# Shaping an antibody interface against the PpiC domain of SurA

The target is the PpiC domain of the chaperone SurA from *Methylobacillus flagellatus*: QDEFEVAHILIRAPEESTPEELQKLKAKAEAALKELQSGADFAQVSAGYSDAPNALEGGILGWKASSQLPSLFVDALQALQPGQLSPVLRSPNGYHILKLLN

The starting binder is an antibody Fv: VH: EVQLVQSGAEVKKPGESLKISCKGSGYTFTNHNIGWVRQMPGKGLEWMGIINPKDSLIRYSPSFQGQVTISADKSITTAYLQWSSLKASDTAMYYCARQDTDLGTPAYLLWGQGTLVTVSS VL: DIVMTQTPLSSPVTLGQPASISCRSSQSVSSPLFPGGLSWLQQRPGQPPRLLIYEDSKRFSGVPDRFSGSGAGTDFTLKISRVEAEDVGVYYCMQDYAFPYTFGGGTKVEIK

Here is the predicted structure of the unmutated complex.
């Protein structure tokens, strides 16, 4: 698949985070994922948890070509069917949850 | 003609409640987020939080979480900032600002005129 | 929180001369998914802030072309090519890349 319609949640991890702080941030991301897996609305969880600029817009990224996404995200999205969620993903910026919309 | 008009200056005593307003006009109110910004006398700008008036989803700055309530009434195109119990340290100018909600990095394009809140014994 | 550090704190300039204001963030305020997370605001004495520059370098409608923004990542600059009397005020950078949104401490521009 060359394009994805994607929603995204970011739990930001500052560069200077200690291991203890990172563990708390990971736990926060896992709590958000657990709520989503329990049926919570993605837009609601985004508003409550996400540090990304689109948090109040349902975490919507829109249609993205695979070249417009980090390879970590492309790899995760290729394993999903529409409506499914990624696991918590780790990048230098923090922890991420993706939802494949189409 | 696009504008944000805030309610007038307030003089209050510690412990009193207050709700100030920010009325948007000349645009589709529910298409844009409204943020609130505090400026203490002689100081810089502090982001307090933001609301999406379409669905009333809110994000607070950690510094203001639990200290204020942000809300909106889309039927009268108005956002609100509210205190249940004012402190003298709440004395400041409060601005509302409209954020466009395009995908990407939105900016605060339009600002209200400010509401001066003075809290003193 | 992303810390935004502005320099100088005060910039007295001779009328008609350039001014340059620096803003540095404690971490990048741009990514491929969310480019251009830096804005510049002007606050004239006694007035609310107004937007000058958004998305790092884009001039907002109605802003004179003597104002320009540049930079990427963590280092940003606002330049006024020829300062006019109406440019007196405090200038703030702001990041809207990640919650909580944060402002620089401000730079006061004055005519000497």
């Amino acid at each position: 698949q060359d394009e994805f319609e994607v929603a995204h949640i970011l739990i930001r991890a500052p560069e200077e985070s200690t291991p203890e702080e990172l563990q708390k941030l990971k736990a926060k991301a896992e709590a958000a994922l657990k709520e989503l897996q329990s049926g919570a609305d993605f837009a609601q969880v985004s508003a409550g948890y996400s540090d990304a600029p689109n948090a109040l817009e349902g975490g919507i990224l829109g249609w993205k070509a695979s070249s417009q996404l980090p390879s970590l995200f492309v790899d995760a999205l290729q394993a999903l069917q529409p409506g499914q969620l990624s696991p918590v993903l780790r990048s230098p910026n923090g922890y991420h949850i993706l939802k494949l919309l189409n | 003609e696009v504008q944000l008009v805030q309610s007038g200056a307030e003089v209050k005593k510690p412990g009193e409640s207050l709700k100030i307003s920010c009325k948007g006009s000349g645009y589709t109110f529910t298409n844009h987020n409204i943020g609130w910004v505090r400026q203490m006398p002689g100081k810089g700008l502090e982001w307090m939080g933001i609301i999406n008036p379409k669905d009333s989803l809110i994000r607070y700055s950690p510094s203001f979480q639990g200290q204020v309530t942000i809300s909106a009434d889309k039927s009268i195109t108005t956002a609100y900032l509210q205190w249940s119990s004012l402190k003298a340290s709440d004395t400041a100018m409060y601005y509302c600002a409209r954020q466009d909600t395009d995908l990407g990095t939105p900016a605060y394009l339009l600002w209200g005129q400010g509401t001066l809140v003075t809290v003193s014994s | 929180d992303i810390v935004m550090t502005q320099t100088p704190l005060s910039s007295p300039v001779t009328l008609g001369q350039p001014a340059s204001i620096s803003c540095r963030s404690s971490q990048s305020v741009s990514s491929p998914l969310f480019p251009g997370g830096l804005s510049w605001l002007q606050q004239r004495p006694g007035q609310p802030p107004r937007l000058l520059i958004y998305e790092d370098s884009k001039r907002f409608s109605g802003v004179p072309d003597r104002f320009s923004g540049s930079g990427a990542g963590t280092d940003f600059t606002l330049k006024i090519s020829r300062v006019e009397a109406e440019d007196v005020g405090v200038y703030y950078c702001m990041q809207d890349y990640a919650f909580p949104y944060t402002f620089g401490g401000g730079t006061k521009v004055e005519i000497k």

The target site centres on a loop from Ser50 to Glu57, preceded by a helix carrying Ala43, Gln44 and Ala47. Nearby, His8, Leu61, Leu69, Pro70 and Phe73 form a largely nonpolar surface, while Arg12, Glu15, Glu16 and Asn93 make a polar edge. Residues are numbered sequentially along each chain, without an antibody numbering scheme.

Every structure and binding outcome here is computed, not measured. Each round edits the current lead, and its edits carry forward only if the variant becomes the new lead.

## The light-chain loops and their surroundings

Round 1 combines light-chain F34Y and A98N. Phe34 rests against target Ala52, Pro53, Asn54 and Leu61, while Ala98 grazes target Arg12 and Asp51. Predicted binding is essentially unchanged, and the starting design stays. Tyr34 adds hydrogen bonds to target His8 and Asn54, and Asn98 to Arg12 and the Asp51 backbone. Losses elsewhere, including the backbone bond from light-chain Phe99 to Asp51, may offset them.

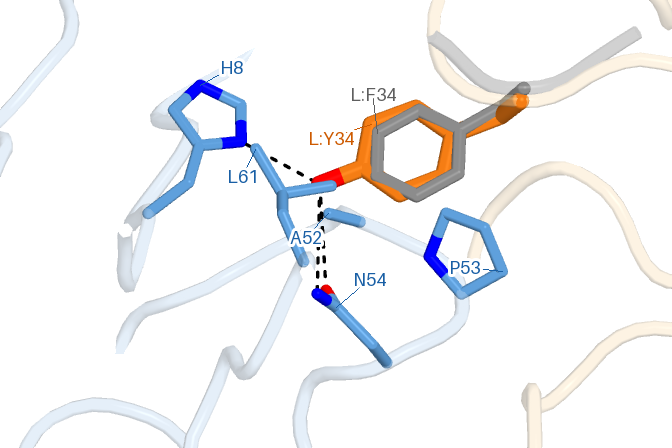
Light-chain F34Y beside target His8, Pro53 and Asn54, with the old side chain gray, the new one orange and target residues blue. These views use one predicted model apiece and draw its polar contacts as dashes; some don't hold up in repeat predictions, and the text doesn't count them.

Round 2 makes light-chain L33I and D96L. Leu33 lies against target Leu61 and Phe73, and Asp96 only just reaches target Pro53. The modelled interface improves greatly, and this variant becomes the current lead. Ile33 adds target His8, heavy-chain Pro106 meets Pro53, and light-chain Ile2 meets target Arg12. Leu96 still has little contact, but removing a charge beside a nonpolar proline may ease burial. This round cannot separate the two edits.

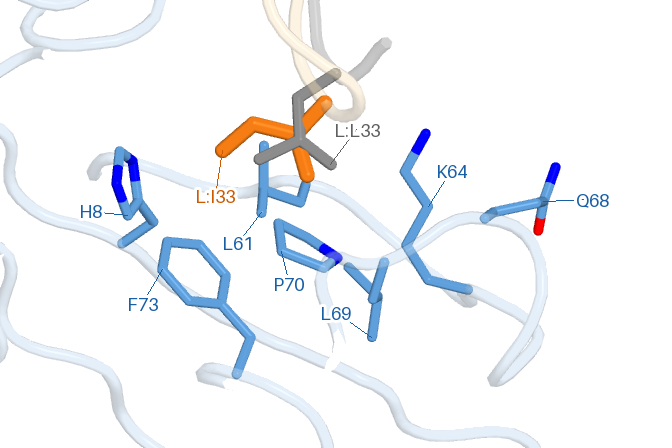
Light-chain L33I among target His8, Leu61 and Phe73.

Round 3 introduces light-chain Q27W and Y101F. Gln27 hydrogen-bonds to target Arg12, and Tyr101 contacts target Pro53. By the model, binding is about as likely as before, so neither edit is kept. Phe101 retains Pro53, while Trp27 leaves Arg12 for target Glu15, Pro92 and Asn93. The new packing may compensate for lost hydrogen bonding.

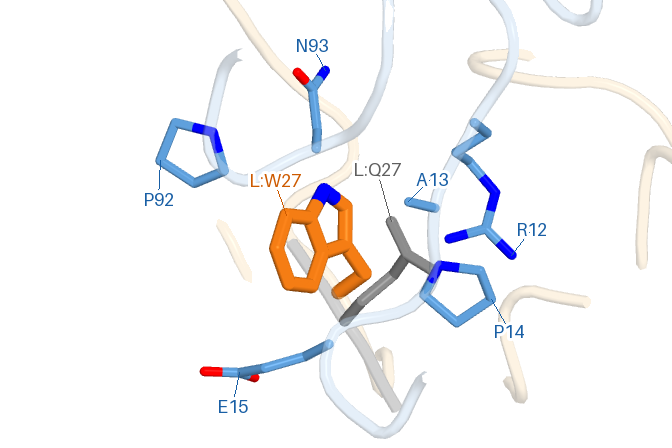
Light-chain Q27W near target Arg12, Glu15, Pro92 and Asn93.

Round 4 joins heavy-chain N31D and N33A with light-chain Y97F. Asn31 has no stable partner, whereas Asn33 hydrogen-bonds to target Glu57 and Tyr97 to target Asn93. The set is predicted to diminish binding slightly and is dropped. Both bonds disappear with the polar groups that made them, a plausible cause, although their separate costs are unknown.

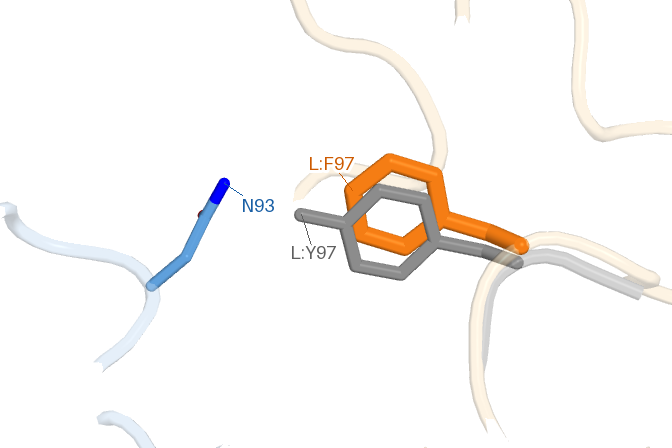
Light-chain Y97F beside target Asn93.

## The helix and the nonpolar surface

Round 5 pairs heavy-chain L57F with light-chain S31D. Leu57 sits on target Ala47, and Ser31 brushes target Asn93. The modelled interface holds level, leaving the current lead in place. Phe57 extends to target Gln44 and Asp31 hydrogen-bonds to Asn93, but light-chain Pro32 loses target Pro70, so the changes may cancel.

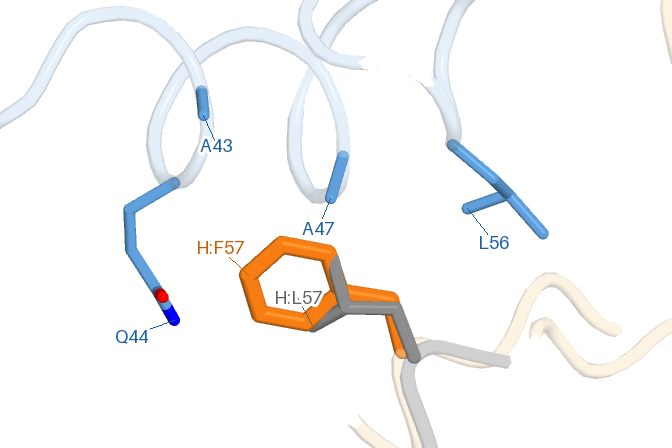
Heavy-chain L57F near target Gln44 and Ala47.

Round 6 tests light-chain I33L and Y101F. Ile33 touches target His8, Leu61 and Phe73, and Tyr101 touches target Pro53. Predicted binding hardly moves, and the edits are set aside. Both replacements keep those partners. Since leucine appears to serve as well as isoleucine here, light-chain D96L is the likelier source of the gain in round 2.

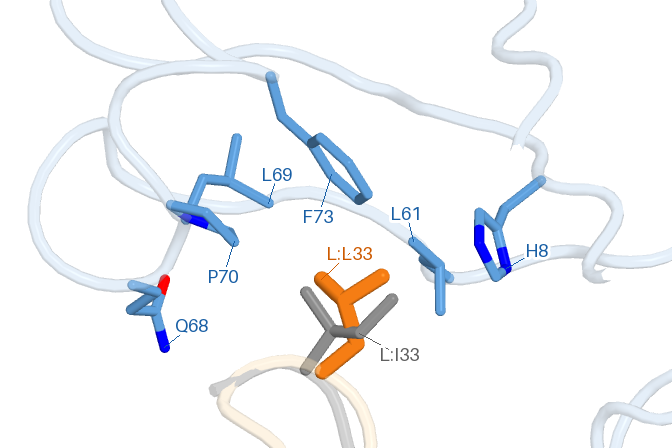
Light-chain I33L among target His8, Leu61 and Phe73.

Round 7 combines heavy-chain L57F with light-chain P32L and S57T. Heavy-chain Leu57 contacts target Ala47, light-chain Pro32 contacts target Pro70, and light-chain Ser57 has no lasting contact. The modelled interface improves slightly, and all three edits carry forward. Phe57 spans target Gln44, Ala47 and Leu56, while Leu32 covers target Gln68, Leu69 and Pro70; Thr57 finds no partner. Broader packing at both sites may explain the small gain.

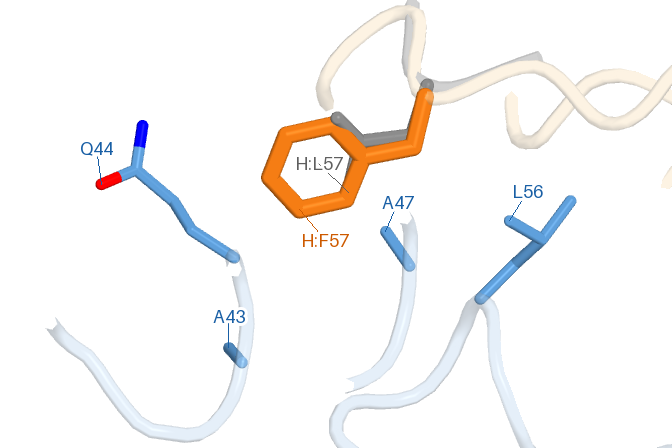
Heavy-chain L57F with target Gln44, Ala47 and Leu56.

## The central loop and the polar edge

Round 8 makes heavy-chain R59T and light-chain Q27N. Arg59 forms a salt bridge with target Asp51 and hydrogen-bonds to the target backbone at Ala47 and Ser50; Gln27 bonds to target Arg12. The variant is far less likely to bind, by the model, and is discarded. It cannot be placed reliably on the target, so its contacts are uncertain. Because light-chain position 27 tolerated tryptophan, suspicion falls on losing arginine, whose reach and charge threonine lacks.

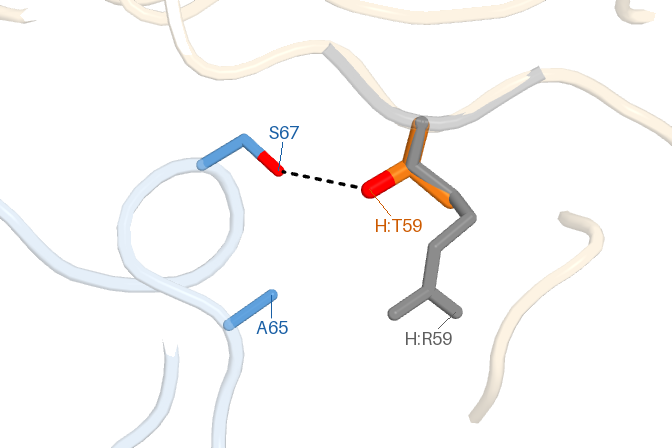
Heavy-chain R59T near target Ala65 and Ser67, with the earlier binder superimposed on the variant's pose.

Round 9 introduces light-chain Q27S and F99Y. Gln27 bonds to target Arg12, while Phe99 lies against target Asp51 and Ala55 and shares a backbone hydrogen bond with Asp51. The pair is predicted to boost binding slightly and enters the current lead. Ser27 and Tyr99 preserve the same interactions, so the contacts do not explain the gain.

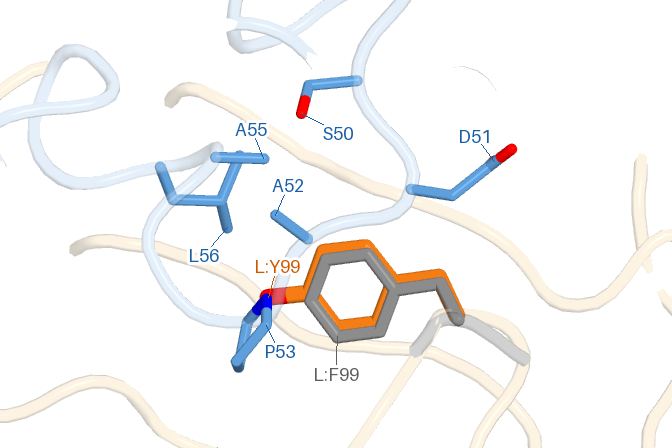
Light-chain F99Y along target Asp51, Pro53 and Ala55.

Round 10 applies heavy-chain F57L and L103P. Phe57 now covers target Ala43, Gln44 and Ala47, and Leu103 has no consistent partner. The prediction is much the same, and the lead stands. Leu57 keeps only Ala47, and Pro103 makes no stable contact. A new hydrogen bond from light-chain Tyr99 to the target Pro53 backbone may balance the reduced packing.

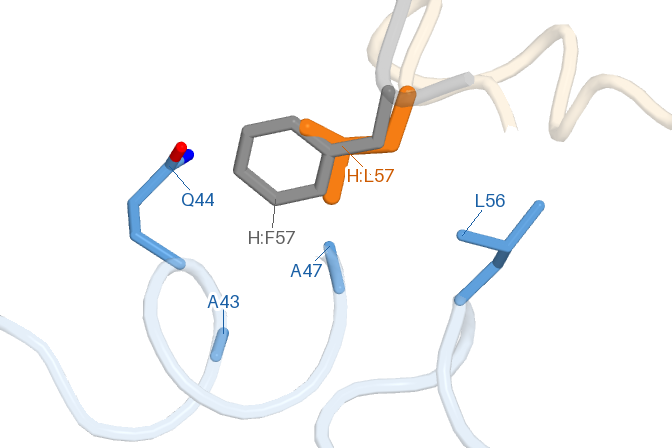
Heavy-chain F57L near target Ala43, Gln44 and Ala47.

Round 11 pairs heavy-chain N33K with light-chain S27E. Asn33 hydrogen-bonds to target Glu57, and Ser27 to target Arg12. The modelled interface deteriorates, and the pair is dropped. Both new residues form salt bridges with those partners, but Glu27 also approaches target Glu16, and light-chain Tyr97 loses its bond to target Asn93. Repulsion and the cost of stripping water from charged groups may outweigh the bridges.

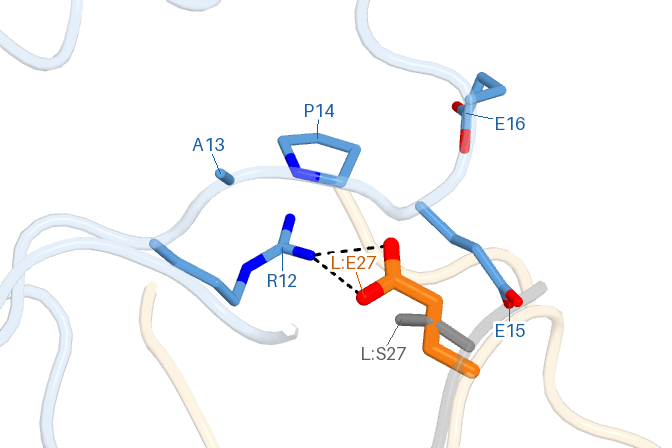
Light-chain S27E beside target Arg12, Pro14 and Glu16.

Round 12 makes heavy-chain I50M and R59Q. Ile50 skims target Leu56, while Arg59 engages target Ala47, Ser50 and Asp51. The edits are predicted to diminish binding sharply and are rejected. Again no dependable pose emerges. Methionine may contribute, but the shared feature with round 8 is the loss of Arg59, suggesting that a neutral polar residue cannot replace it.

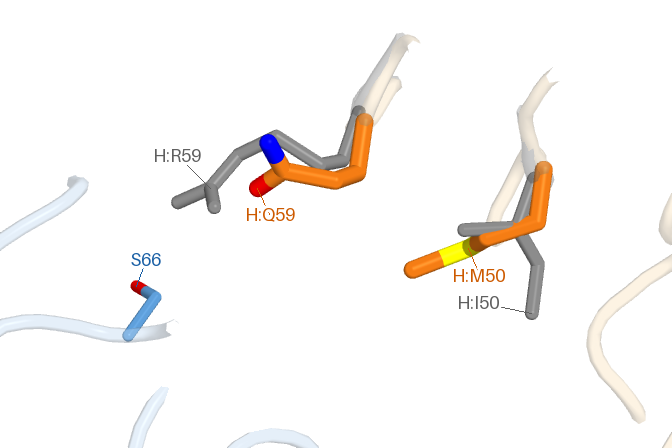
Heavy-chain R59Q and I50M with target Ser66, the earlier binder overlaid on the variant's pose.

Round 13 tests heavy-chain F57L alone, removing the ring that covers target Ala43, Gln44 and Ala47. The modelled interface is about as good as before, and Phe57 stays. Leu57 again reaches only Ala47, while light-chain Tyr99 again bonds to the target Pro53 backbone. The ring's wider footprint seems to be worth little by itself.

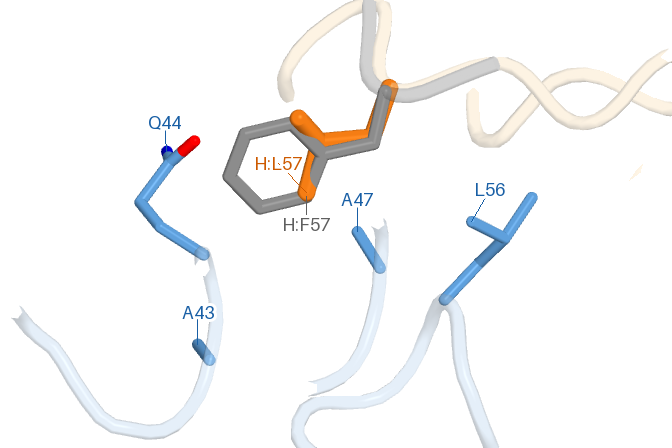
Heavy-chain F57L with target Ala43, Gln44, Ala47 and Leu56.

Round 14 makes the single edit heavy-chain D55N, where Asp55 has only marginal contact with target Leu56. This variant is more likely to bind, by the model, and becomes the current lead. Asn55 hydrogen-bonds to the Leu56 backbone, heavy-chain Phe57 gains Leu56, and light-chain Tyr99 bonds to the target Pro53 backbone. An amide can donate a hydrogen bond to a backbone carbonyl, as a carboxylate cannot. Removing negative charge beside an acidic loop probably helps too.

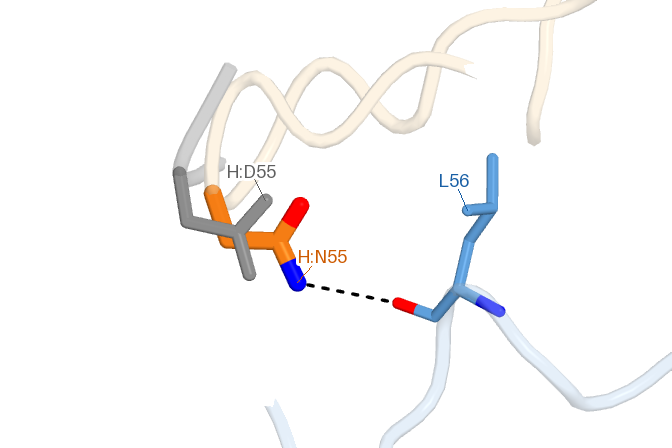
Heavy-chain D55N beside target Leu56.

## The packing around the central loop

Round 15 combines heavy-chain F57L with light-chain I33L and Y99L. Phe57 covers the target helix and Leu56, Ile33 contacts target His8, Leu61 and Phe73, and Tyr99 lies along target Asp51, Pro53 and Ala55. The modelled interface deteriorates slightly, and the lead is retained. Leu33 keeps its partners and adds target Pro70, but Leu57 holds only Ala47, Leu99 holds only Asp51, and heavy-chain Arg59 loses its salt bridge. Since the other edits were tolerated earlier, Y99L is the likeliest cause.

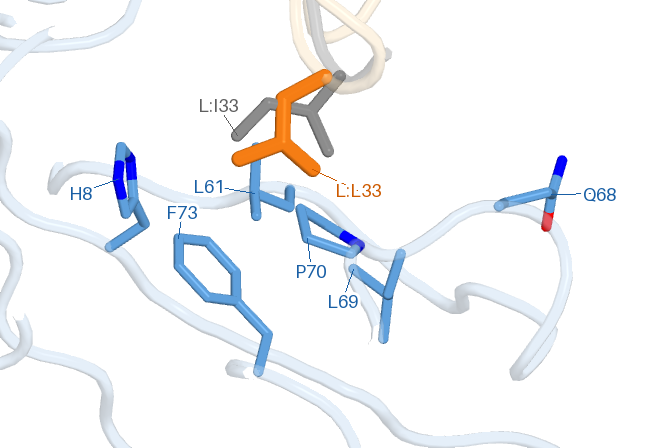
Light-chain I33L near target His8, Leu61, Pro70 and Phe73.

Round 16 tests light-chain L32P, replacing a leucine that touches target Gln68, Leu69 and Pro70. Predicted binding is little altered, and Leu32 remains. Proline contacts only Pro70, implying that the extra packing here contributes little. Neither this reversal nor that in round 13 accounts alone for the gain in round 7.

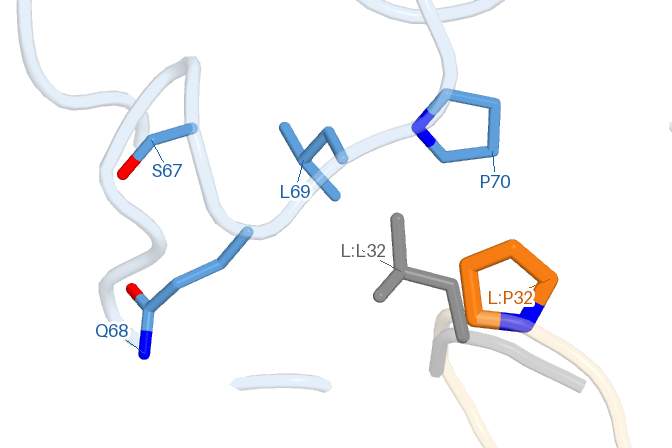
Light-chain L32P beside target Gln68, Leu69 and Pro70.

Round 17 joins heavy-chain N33R with light-chain F34L and Y97F. Asn33 bonds to target Glu57, Phe34 rests on target Ala52, Pro53, Asn54 and Leu61, and Tyr97 bonds to target Asn93. By the model, binding becomes far less likely, and the set is discarded. The antibody adopts a different pose, with Arg33 paired to target Asp75 and both Leu34 and Phe97 against target Pro70. Disturbing three contact points together probably undermines the original arrangement, though no single edit can be blamed.

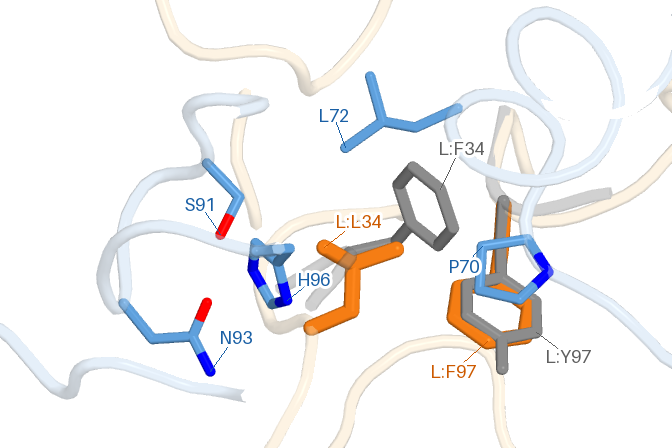
Light-chain F34L and Y97F near target Pro70, Leu72 and Asn93, with the earlier binder superimposed on the variant's pose.

Round 18 introduces light-chain S27Q and F34W. Ser27 bonds to target Arg12, and Phe34 bridges the central target loop and Leu61. The pair is predicted to diminish binding slightly and is not kept. Gln27 preserves the bond and adds target Glu15, whereas Trp34 retains target Pro53 and Asn54 but loses Ala52 and Leu61. The larger ring may fit less well, although reversing an edit from round 9 could also matter.

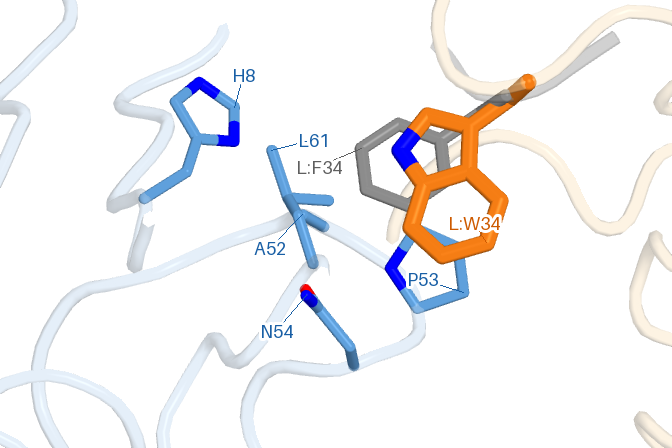
Light-chain F34W among target Ala52, Pro53, Asn54 and Leu61.

Round 19 pairs heavy-chain F57L with light-chain S27E. Phe57 contacts target Ala43, Gln44, Ala47 and Leu56, and Ser27 bonds to target Arg12. The modelled interface deteriorates, so the lead stays. Leu57 keeps only Ala47, and Glu27 again bridges to Arg12 while lying close to target Glu16. With F57L neutral in round 13, the parallel with round 11 points to glutamate, probably through repulsion.

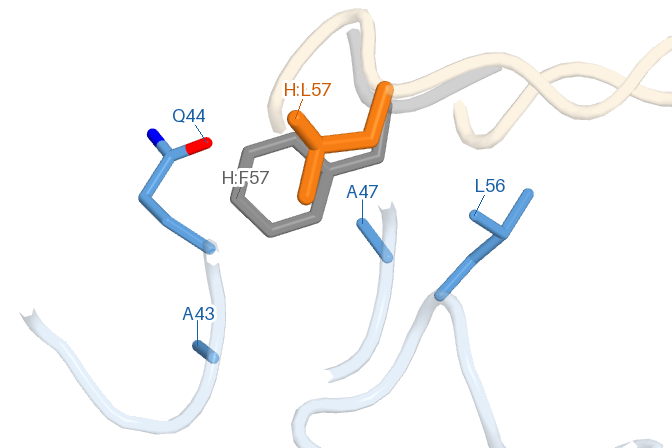
Heavy-chain F57L beside target Ala43, Gln44, Ala47 and Leu56.

## The interface as a whole

The best design is the lead from round 14: VH: EVQLVQSGAEVKKPGESLKISCKGSGYTFTNHNIGWVRQMPGKGLEWMGIINPKNSFIRYSPSFQGQVTISADKSITTAYLQWSSLKASDTAMYYCARQDTDLGTPAYLLWGQGTLVTVSS VL: DIVMTQTPLSSPVTLGQPASISCRSSSSVSSLIFPGGLSWLQQRPGQPPRLLIYEDTKRFSGVPDRFSGSGAGTDFTLKISRVEAEDVGVYYCMQLYAYPYTFGGGTKVEIK

It carries heavy-chain D55N and L57F, and light-chain Q27S, P32L, L33I, S57T, D96L and F99Y. Its interface is confidently predicted, and by the model it is far more likely to bind than the starting design.

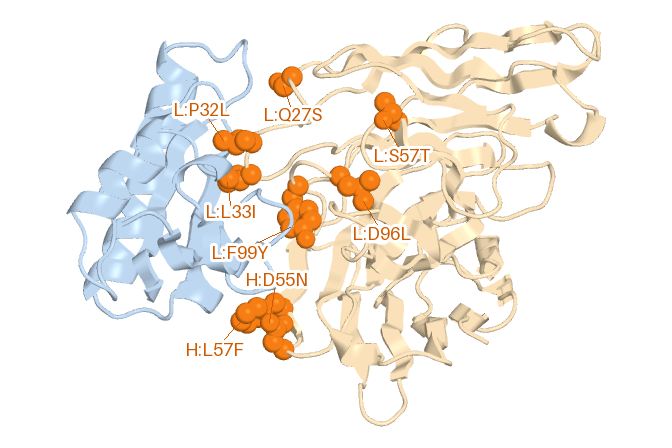
The final complex, with the target pale blue, the binder pale orange and side chains that differ from the start as orange spheres.

The predictions favor a binder that grips the target's Ser50 to Glu57 loop with both chains. Heavy-chain Arg59 appears to be the anchor, pairing with target Asp51 and the nearby backbone. Neutral amides suit heavy-chain positions 33, 52 and 55, facing target Glu57 and the Leu56 backbone. Aromatic rings at light-chain positions 34, 99 and 101 surround target Pro53, and leucine seems preferable to aspartate at light-chain position 96.

At the margins, the predictions accept leucine or isoleucine at light-chain position 33, leucine or proline at light-chain position 32, and leucine or phenylalanine at heavy-chain position 57. They favor an uncharged residue such as serine at light-chain position 27 and, more tentatively, tyrosine at light-chain position 97 for its bond to target Asn93.

They argue against replacing heavy-chain Arg59 or placing glutamate at light-chain position 27. Combined edits also cast doubt on basic residues at heavy-chain position 33, leucine or tryptophan at light-chain position 34, and leucine at light-chain position 99. Beyond the arginine anchor, the model tends to prefer neutral hydrogen bonding and well-fitted packing to additional salt bridges.